Target, an AhpC/TSA antioxidant enzyme domain-containing protein from Synechococcales (possibly one domain of it): MGAGRRRLVVLLGQLGDFDSLEYAQSLAAALPRLEAAGIGLLAIAIGTDTGAERFCRYTGLPRSCLQVDAAPELHRQLGLYAGLQTPLGPWPALLLMCAGIGSPGTLAEVLRGYSGDRQAPPRLEMPLFNLVGRGYQRPFELATVRLRNMVEVLGRWRTYVPRDDHLTQRGGTFILNADDTLLYSHRDAGILGFSATMARPLSFLEPYLGTSQAGPLRD

Starting design, a 69-residue minibinder: DIFDFFLIFYLKMFLIFLSFILRRANNDDDDDDDDDGEEYFFRLGQELLDEHLRFYERHRDEYDRYYDR

In silico complex, binder last:
Amino acid sequence: MGAGRRRLVVLLGQLGDFDSLEYAQSLAAALPRLEAAGIGLLAIAIGTDTGAERFCRYTGLPRSCLQVDAAPELHRQLGLYAGLQTPLGPWPALLLMCAGIGSPGTLAEVLRGYSGDRQAPPRLEMPLFNLVGRGYQRPFELATVRLRNMVEVLGRWRTYVPRDDHLTQRGGTFILNADDTLLYSHRDAGILGFSATMARPLSFLEPYLGTSQAGPLRD
Amino acid sequence: DIFDFFLIFYLKMFLIFLSFILRRANNDDDDDDDDDGEEYFFRLGQELLDEHLRFYERHRDEYDRYYDR
């Protein structure tokens, strides 16, 4: 087990889970700062190699940072939330979780997105949006990110979600020290909950990046 | 007003996804992965995205005054 480096290990749900796309986009934007701090990134998602290639092209996450498994075996090993379980199958369970049932925090994040959040940095750096808003997330910017992700997934559903078995599986985020000691953990409690602070989803990295100004980082 | 417009866009996003869920839940013919189905929901999403961006362009000054004040 020789010396390694600190690693950020992110377990995503299915590749076509909208949280997976949104989180990966934020991680891709943060990669230069992670490398500058000597922190390696490994993301693990549920899907296929074909889906992973498209996911990386779309989100900007390098393919070398992403591993895919066909099933959530590591998720179960780590005790990550499988989501609401119903006898009617995974589609009704997903619908209920989107409505906030068995998915704590989901509706609060939807409300934050609808009303805007003056404490959150901009999510989108297109030229159209660079001239508006500073230091907070505005409803147009957040809706643009999430609508674009929805369009991408729905247009290529079977590529991103080849099986319906794991629609509700939630992820988790871990930081390991060079000696594999656990420095940080977050287990997603629900949909739109891949960070304890969705307004600044990468803020948990600040103690490990040095300077605490992660404000310009995209979520 | 601007808040009503945001609510309508969020409702439309939800309805597109709900329609997709309901189609998948009702269609147990599994391997009926016709491109028309995926293309249909892709087109609906693209139209909504385009409408969303056009609304922002038309109302930029009002939006900026509301959120940057």

The site was a largely hydrophobic, helical surface running from the target's W91 and L95 across L147, M150 and L154 to Y114 and F140, with R118, R138 and R158 around the rim. The binder covered it with two helices joined by an acidic loop. All structures and binding effects here came from computation, not measurement. Each trial was made on the template, the best design up to that point.

## Trial 1: I21V+R24M+D64E

In the binder's first helix, I21 touched the target's W91 and L95, while R24 lay against W91, near the like charge of R158. In the second helix, D64 formed a salt bridge with the target's R138. Scored against the template, the variant was predicted to bind better, and it became the new template.

V21, M24 and E64 kept the packing and the salt bridge, and binder Y63 gained a hydrogen bond to target E141. Methionine may have helped by covering W91 without repelling R158, though no change was tested alone.

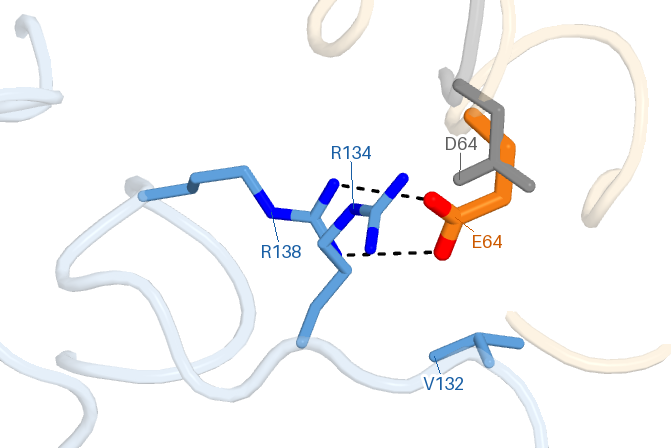
D64E with target V132, R134 and R138, showing the old side chain in gray, the new one in orange and the target's residues in blue. Only one of the repeated predictions is pictured each time, with dashes for its possible hydrogen bonds; a bond that most other predictions lack is treated as absent in the text.

## Trial 2: L7I

L7, early in the first helix, rested on the target's Y114. Of the two designs, the template was the better predicted binder.

I7 made no lasting contact, and binder Y10 shifted from target G113 and A143 toward C98 and V110. Isoleucine branches close to the backbone, which probably suited both the helix and the reach to Y114 less well.

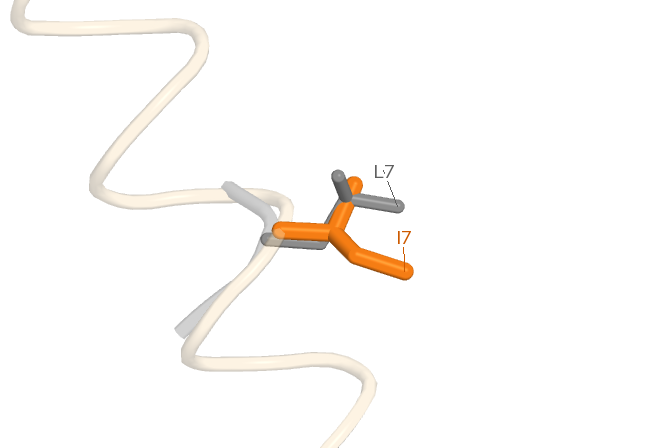
L7I, with the old binder laid onto the new pose and no target residue near enough to draw.

## Trial 3: F20M+F42L+L49K+E57Q

Binder F20 lay against target L154 and W157. In the second helix, F42 covered the target's V151 and G155, L49 met L147 and R148, and E57 grazed L128. The prediction flagged this variant as probably far looser than the template.

It could not be placed reliably, so its contacts were unknown. Losing two aromatic rings and putting a lysine beside the target's R148 were both plausible costs.

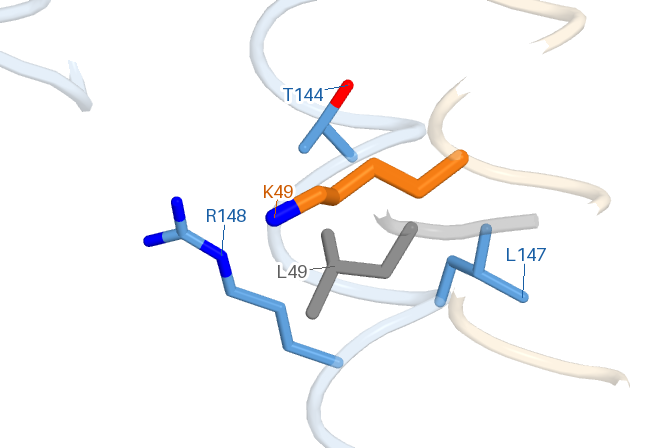
L49K with target T144, L147 and R148.

## Trial 4: D68Y

D68, near the binder's C-terminus, formed a salt bridge with target R134. The computed effect of the change on binding was unfavorable.

Y68 lay against the target's V132 and G133 and hydrogen-bonded to the V132 backbone. This apparently did not repay the lost charge pair and a distant rearrangement, in which binder L7 left target Y114.

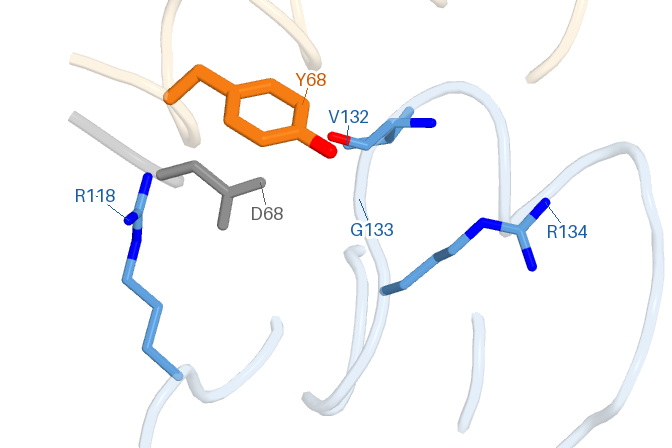
D68Y with target R118, V132, G133 and R134, the old binder laid onto the new pose.

## Trial 5: F3E+L18S+A25M+Y66E

Along the first helix, F3 brushed target Y114, L18 touched L95 and A25 touched W91. Y66, late in the second helix, made a backbone hydrogen bond to the target's R118. Predicted binding was judged better than the template's, and all four changes were carried forward.

E3 and E66 both formed salt bridges with R118, and M25 extended over the target's W91 and P92. S18 only skimmed L95, but binder L22 now reached it. Pairing the rim arginine and covering more hydrophobic surface could each have contributed.

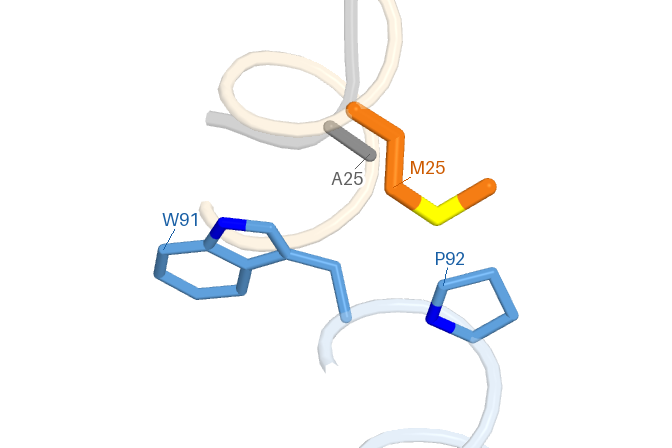
A25M with target W91 and P92.

## Trial 6: F6H+F17L+S18L+E66K

Binder F6 sat on target P139 and F140, and F17 nestled among F18, L94, C98 and L154. Binder S18 skimmed L95, and E66 paired with R118. Between variant and template, the prediction favored the template by a wide margin.

H6 touched the target's Y114 and F140, and L18 regained L95. However, L17 reached only F18 and M150, and K66 had no stable partner. An underfilled pocket and a reversed charge near R118 were likely costs.

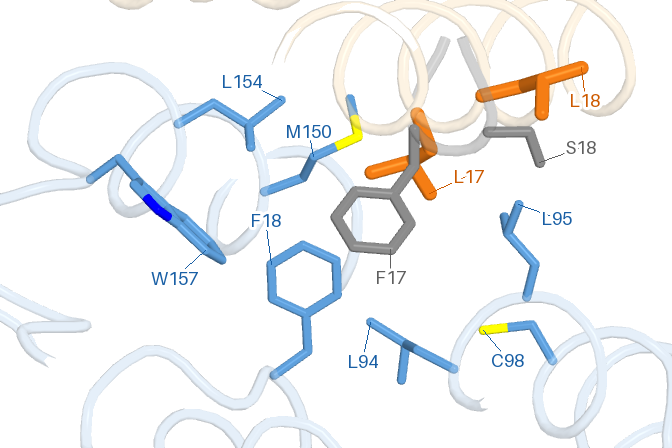
F17L and S18L with target F18, L94, L95, C98, M150, L154 and W157.

## Trial 7: F6D+M25A+F42G+E64D

Binder F6 covered target P139 and F140, M25 covered W91 and P92, and F42 covered V151, L154 and G155. Binder E64 paired with R138, close to the target's E141. The variant came out as probably much looser than the template.

D64 kept the salt bridge, but D6 lost its hold, A25 reached only W91, and G42 hardly met the target. Stripping hydrophobic bulk from three places probably explained the result, and glycine may also have destabilized the second helix.

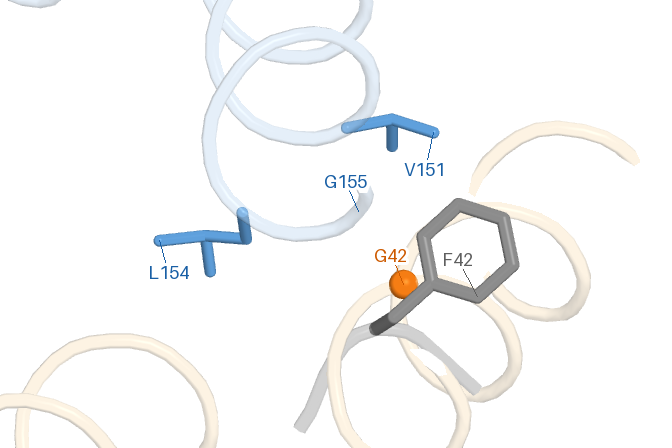
F42G with target V151, L154 and G155.

## Trial 8: L11I

L11, in the first helix, had no consistent contact with the target. The predicted effect on binding was essentially nil, and the template stayed.

I11 made no contact either. The same substitution had been unfavorable at position 7, so it seemed to matter mainly where the leucine touched the target.

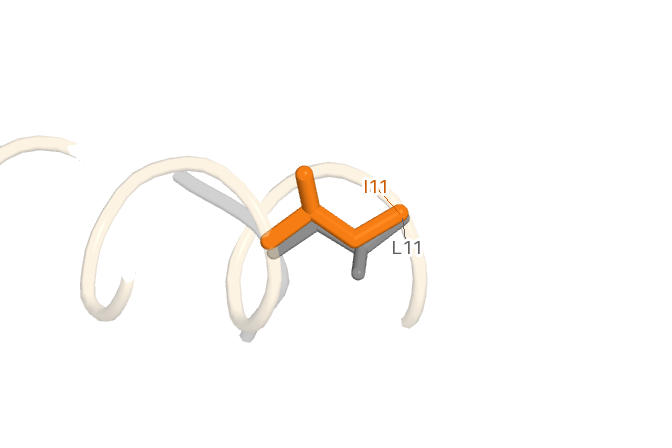
L11I, with no target residue near enough to draw.

## Trial 9: F20H+D33Q+L53F

Binder F20 lay against target W91, L154 and W157. D33 in the loop grazed R158, and L53 in the second helix touched F140. Compared with the template, the variant's modelled binding was about equivalent, and it was not kept.

H20 retained L154 and W157 but lost W91, Q33 was free of the target, and F53 added T144. Histidine may have been an adequate flat substitute, or a loss there may have been offset at position 53.

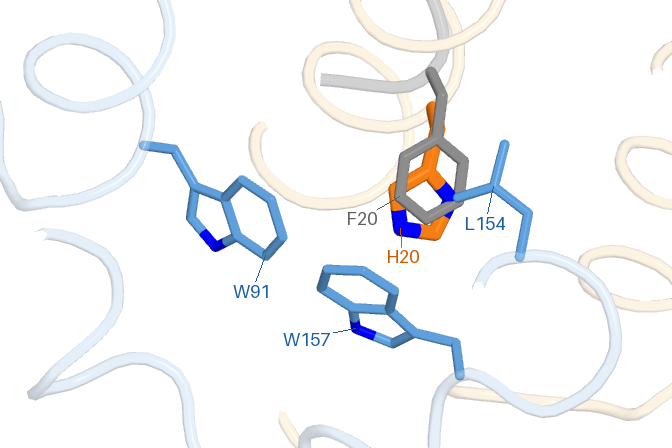
F20H with target W91, L154 and W157.

## Trial 10: R69Q

R69, the binder's last residue, lightly touched target R118 and Q119. Neither variant nor template was clearly the better predicted binder, so the template was retained.

Q69 had no regular partner. Removing a positive charge near R118 might have helped, but this terminal position was probably too loosely engaged to matter.

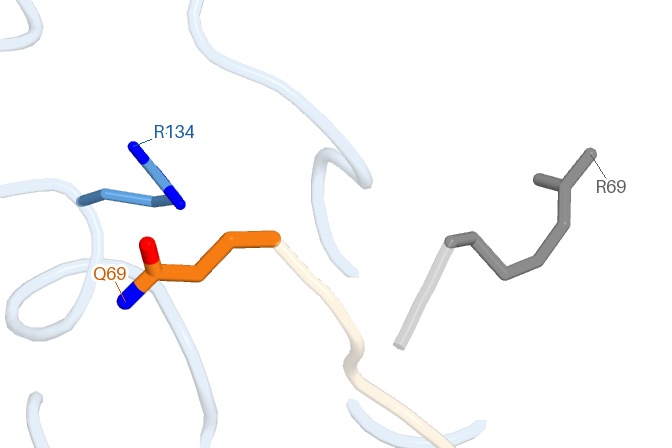
R69Q with target R134, the old binder laid onto the new pose.

## Trial 11: D34Y+L49D+Y67W

D34, in the binder's loop, brushed target R158. In the second helix, L49 lay against the target's L147 and R148, and Y67 against R118 and P139. The variant was flagged as probably far looser than the template.

Y34 met W157 and R158, D49 formed a salt bridge with R148, and W67 spread to G116, D117 and Y136. Yet binder L7 lost target Y114, and binder Y10 lost G113 and A143. A carboxylate against hydrophobic L147 may have been costly, or the larger rings may have displaced the binder.

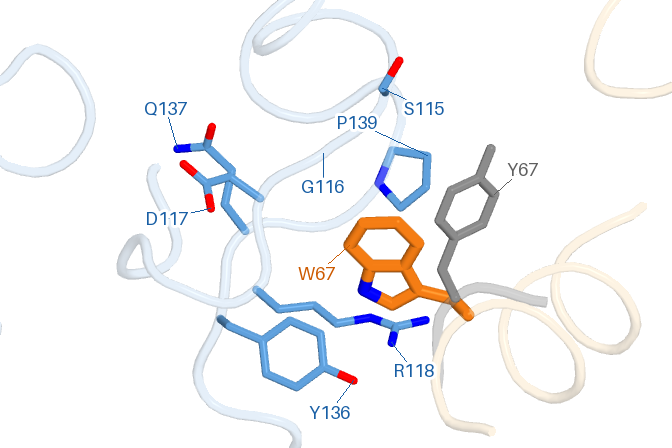
Y67W with target G116, D117, R118, Y136 and P139, the old binder laid onto the new pose.

## Trial 12: F6R+Y10F+L22V+H52F

Binder F6 touched target P139 and F140, Y10 touched G113, Y114 and A143, and L22 touched L95. H52, in the second helix, hydrogen-bonded to the target's T144 and the F140 backbone. The computed effect on binding was strongly unfavorable.

R6 kept the same neighbors, F10 lay on V110 and Y114, and V22 lost contact. F52 rested against F129 and F140 but could not make histidine's hydrogen bonds. That was a plausible cause, as was placing a charge on the hydrophobic patch at position 6.

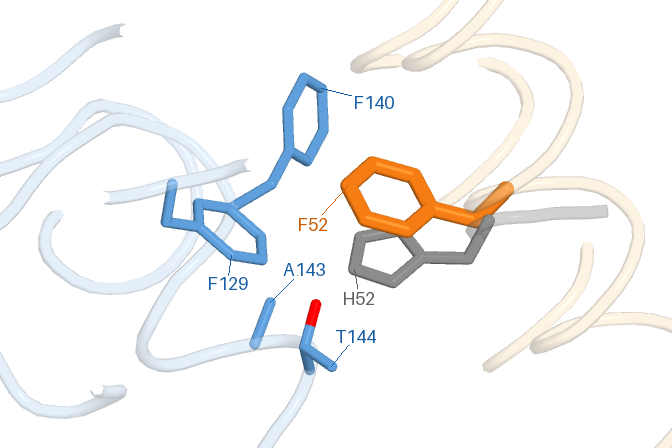
H52F with target F129, F140, A143 and T144.

## Trial 13: S18N+L22M+Y56I+Y63N

Binder S18 skimmed target L95, and L22 packed against it. In the second helix, Y56 touched F140, while Y63 lay on R138 and F140 and hydrogen-bonded to E141 and the F140 backbone. Predicted binding was judged far worse than the template's.

The binder shifted on the target. N18 and M22 only grazed L95, I56 added L128, F129 and V132, and N63 bonded to the L131 backbone instead. Losing Y63's combination of ring and hydroxyl may have unseated the helix.

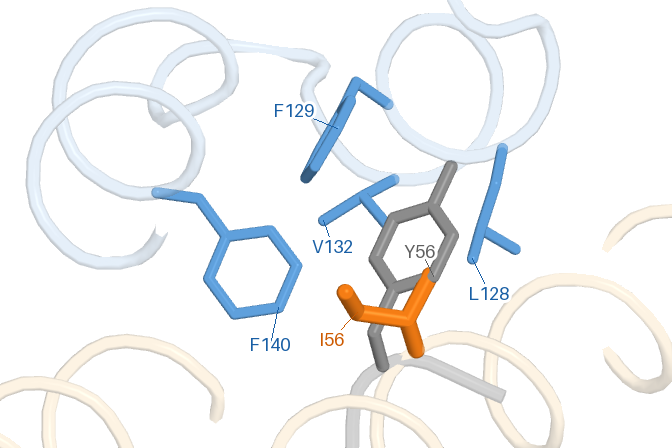
Y56I with target L128, F129, V132 and F140.

## Trial 14: D29G+D32E+D33A+Y56F

D29, ending the binder's first helix, had no lasting contact. Loop residues D32 and D33 brushed target R158, and binder Y56 touched F140. Of the pair, the template was expected to bind better.

G29, E32 and A33 were all clear of the target. F56 added L128, F129, V132 and P139, while binder L7 and Y10 again lost contacts around target Y114 and A143. Reduced negative charge near R158 or the altered seating could have been responsible.

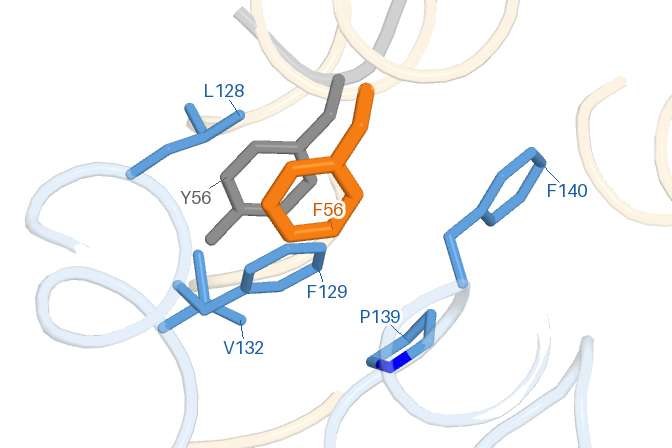
Y56F with target L128, F129, V132, P139 and F140, the old binder laid onto the new pose.

## Trial 15: F9V

F9, in the first helix, made no stable contact with the target. The variant was flagged as probably tighter than the template, and it replaced it.

V9 only brushed the target's A143 and L147, but neighboring binder Y10 gained packing against V110 and R146 and a hydrogen bond to R146. The benefit was probably indirect, with the smaller side chain letting the helix settle.

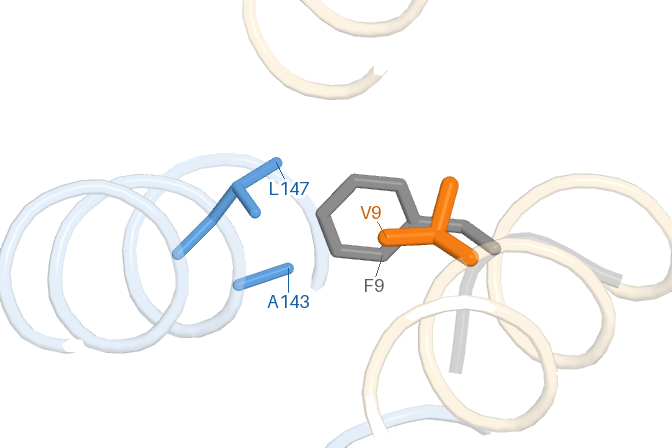
F9V with target A143 and L147.

## Trial 16: H52K

Binder H52 lay against target F140, T144 and L147, hydrogen-bonding to T144 and the F140 backbone. The modelled effect on binding was strongly unfavorable.

K52 kept both hydrogen bonds but traded packing on T144 and L147 for A143, and binder Y10 lost target R146. Hydrogen bonds alone therefore seemed insufficient. Together with the H52F variant, this suggested a need for a compact, polar ring.

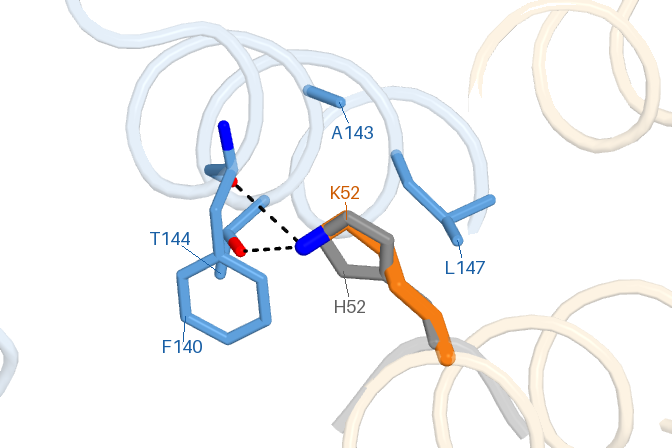
H52K with target F140, A143, T144 and L147.

## The final design and what the target wants

The best design came from trial 15 and carried F3E+F9V+L18S+I21V+R24M+A25M+D64E+Y66E. It was predicted to bind far better than the start, with a confidently modelled interface.

Final sequence: DIEDFFLIVYLKMFLIFSSFVLRMMNNDDDDDDDDDGEEYFFRLGQELLDEHLRFYERHRDEYEREYDR

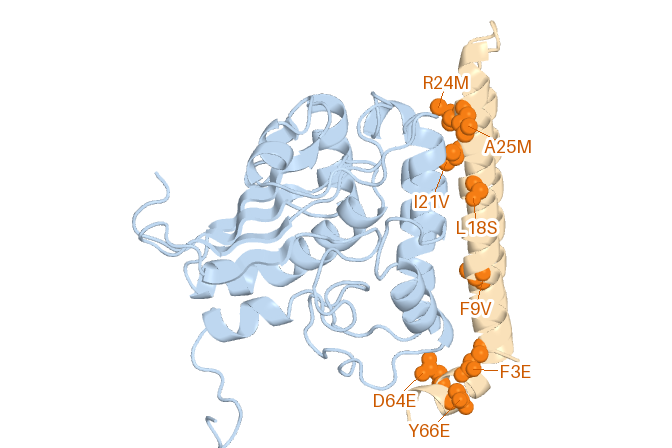
The final complex, with the target in pale blue, the binder in pale orange and the side chains that differ from the start as orange spheres.

The predictions favored a hydrophobic first helix, with binder F6, L7 and Y10 around target Y114, F17 in the pocket by F18 and C98, and V21, M24 and M25 over W91. On the second helix they favored nonpolar F42 and L49 along the target's L147 to G155 stretch, and H52 and Y63 combining rings with hydrogen bonds near F140. At the rim they favored acids, with binder E3 and E66 facing R118, E64 facing R138 and E38 facing R158.

Single changes gave the firmest evidence, supporting leucine over isoleucine at binder position 7, valine over phenylalanine at 9, histidine over lysine at 52 and, on an earlier template, aspartate over tyrosine at 68. Positions 11 and 69 each tolerated a substitution. Combined changes argued, less certainly, against shrinking the interface aromatics, putting charges at 6 or 49, and placing lysine near target R118. Extra peripheral contacts brought no predicted gain when the first helix lost its seat around the target's Y114.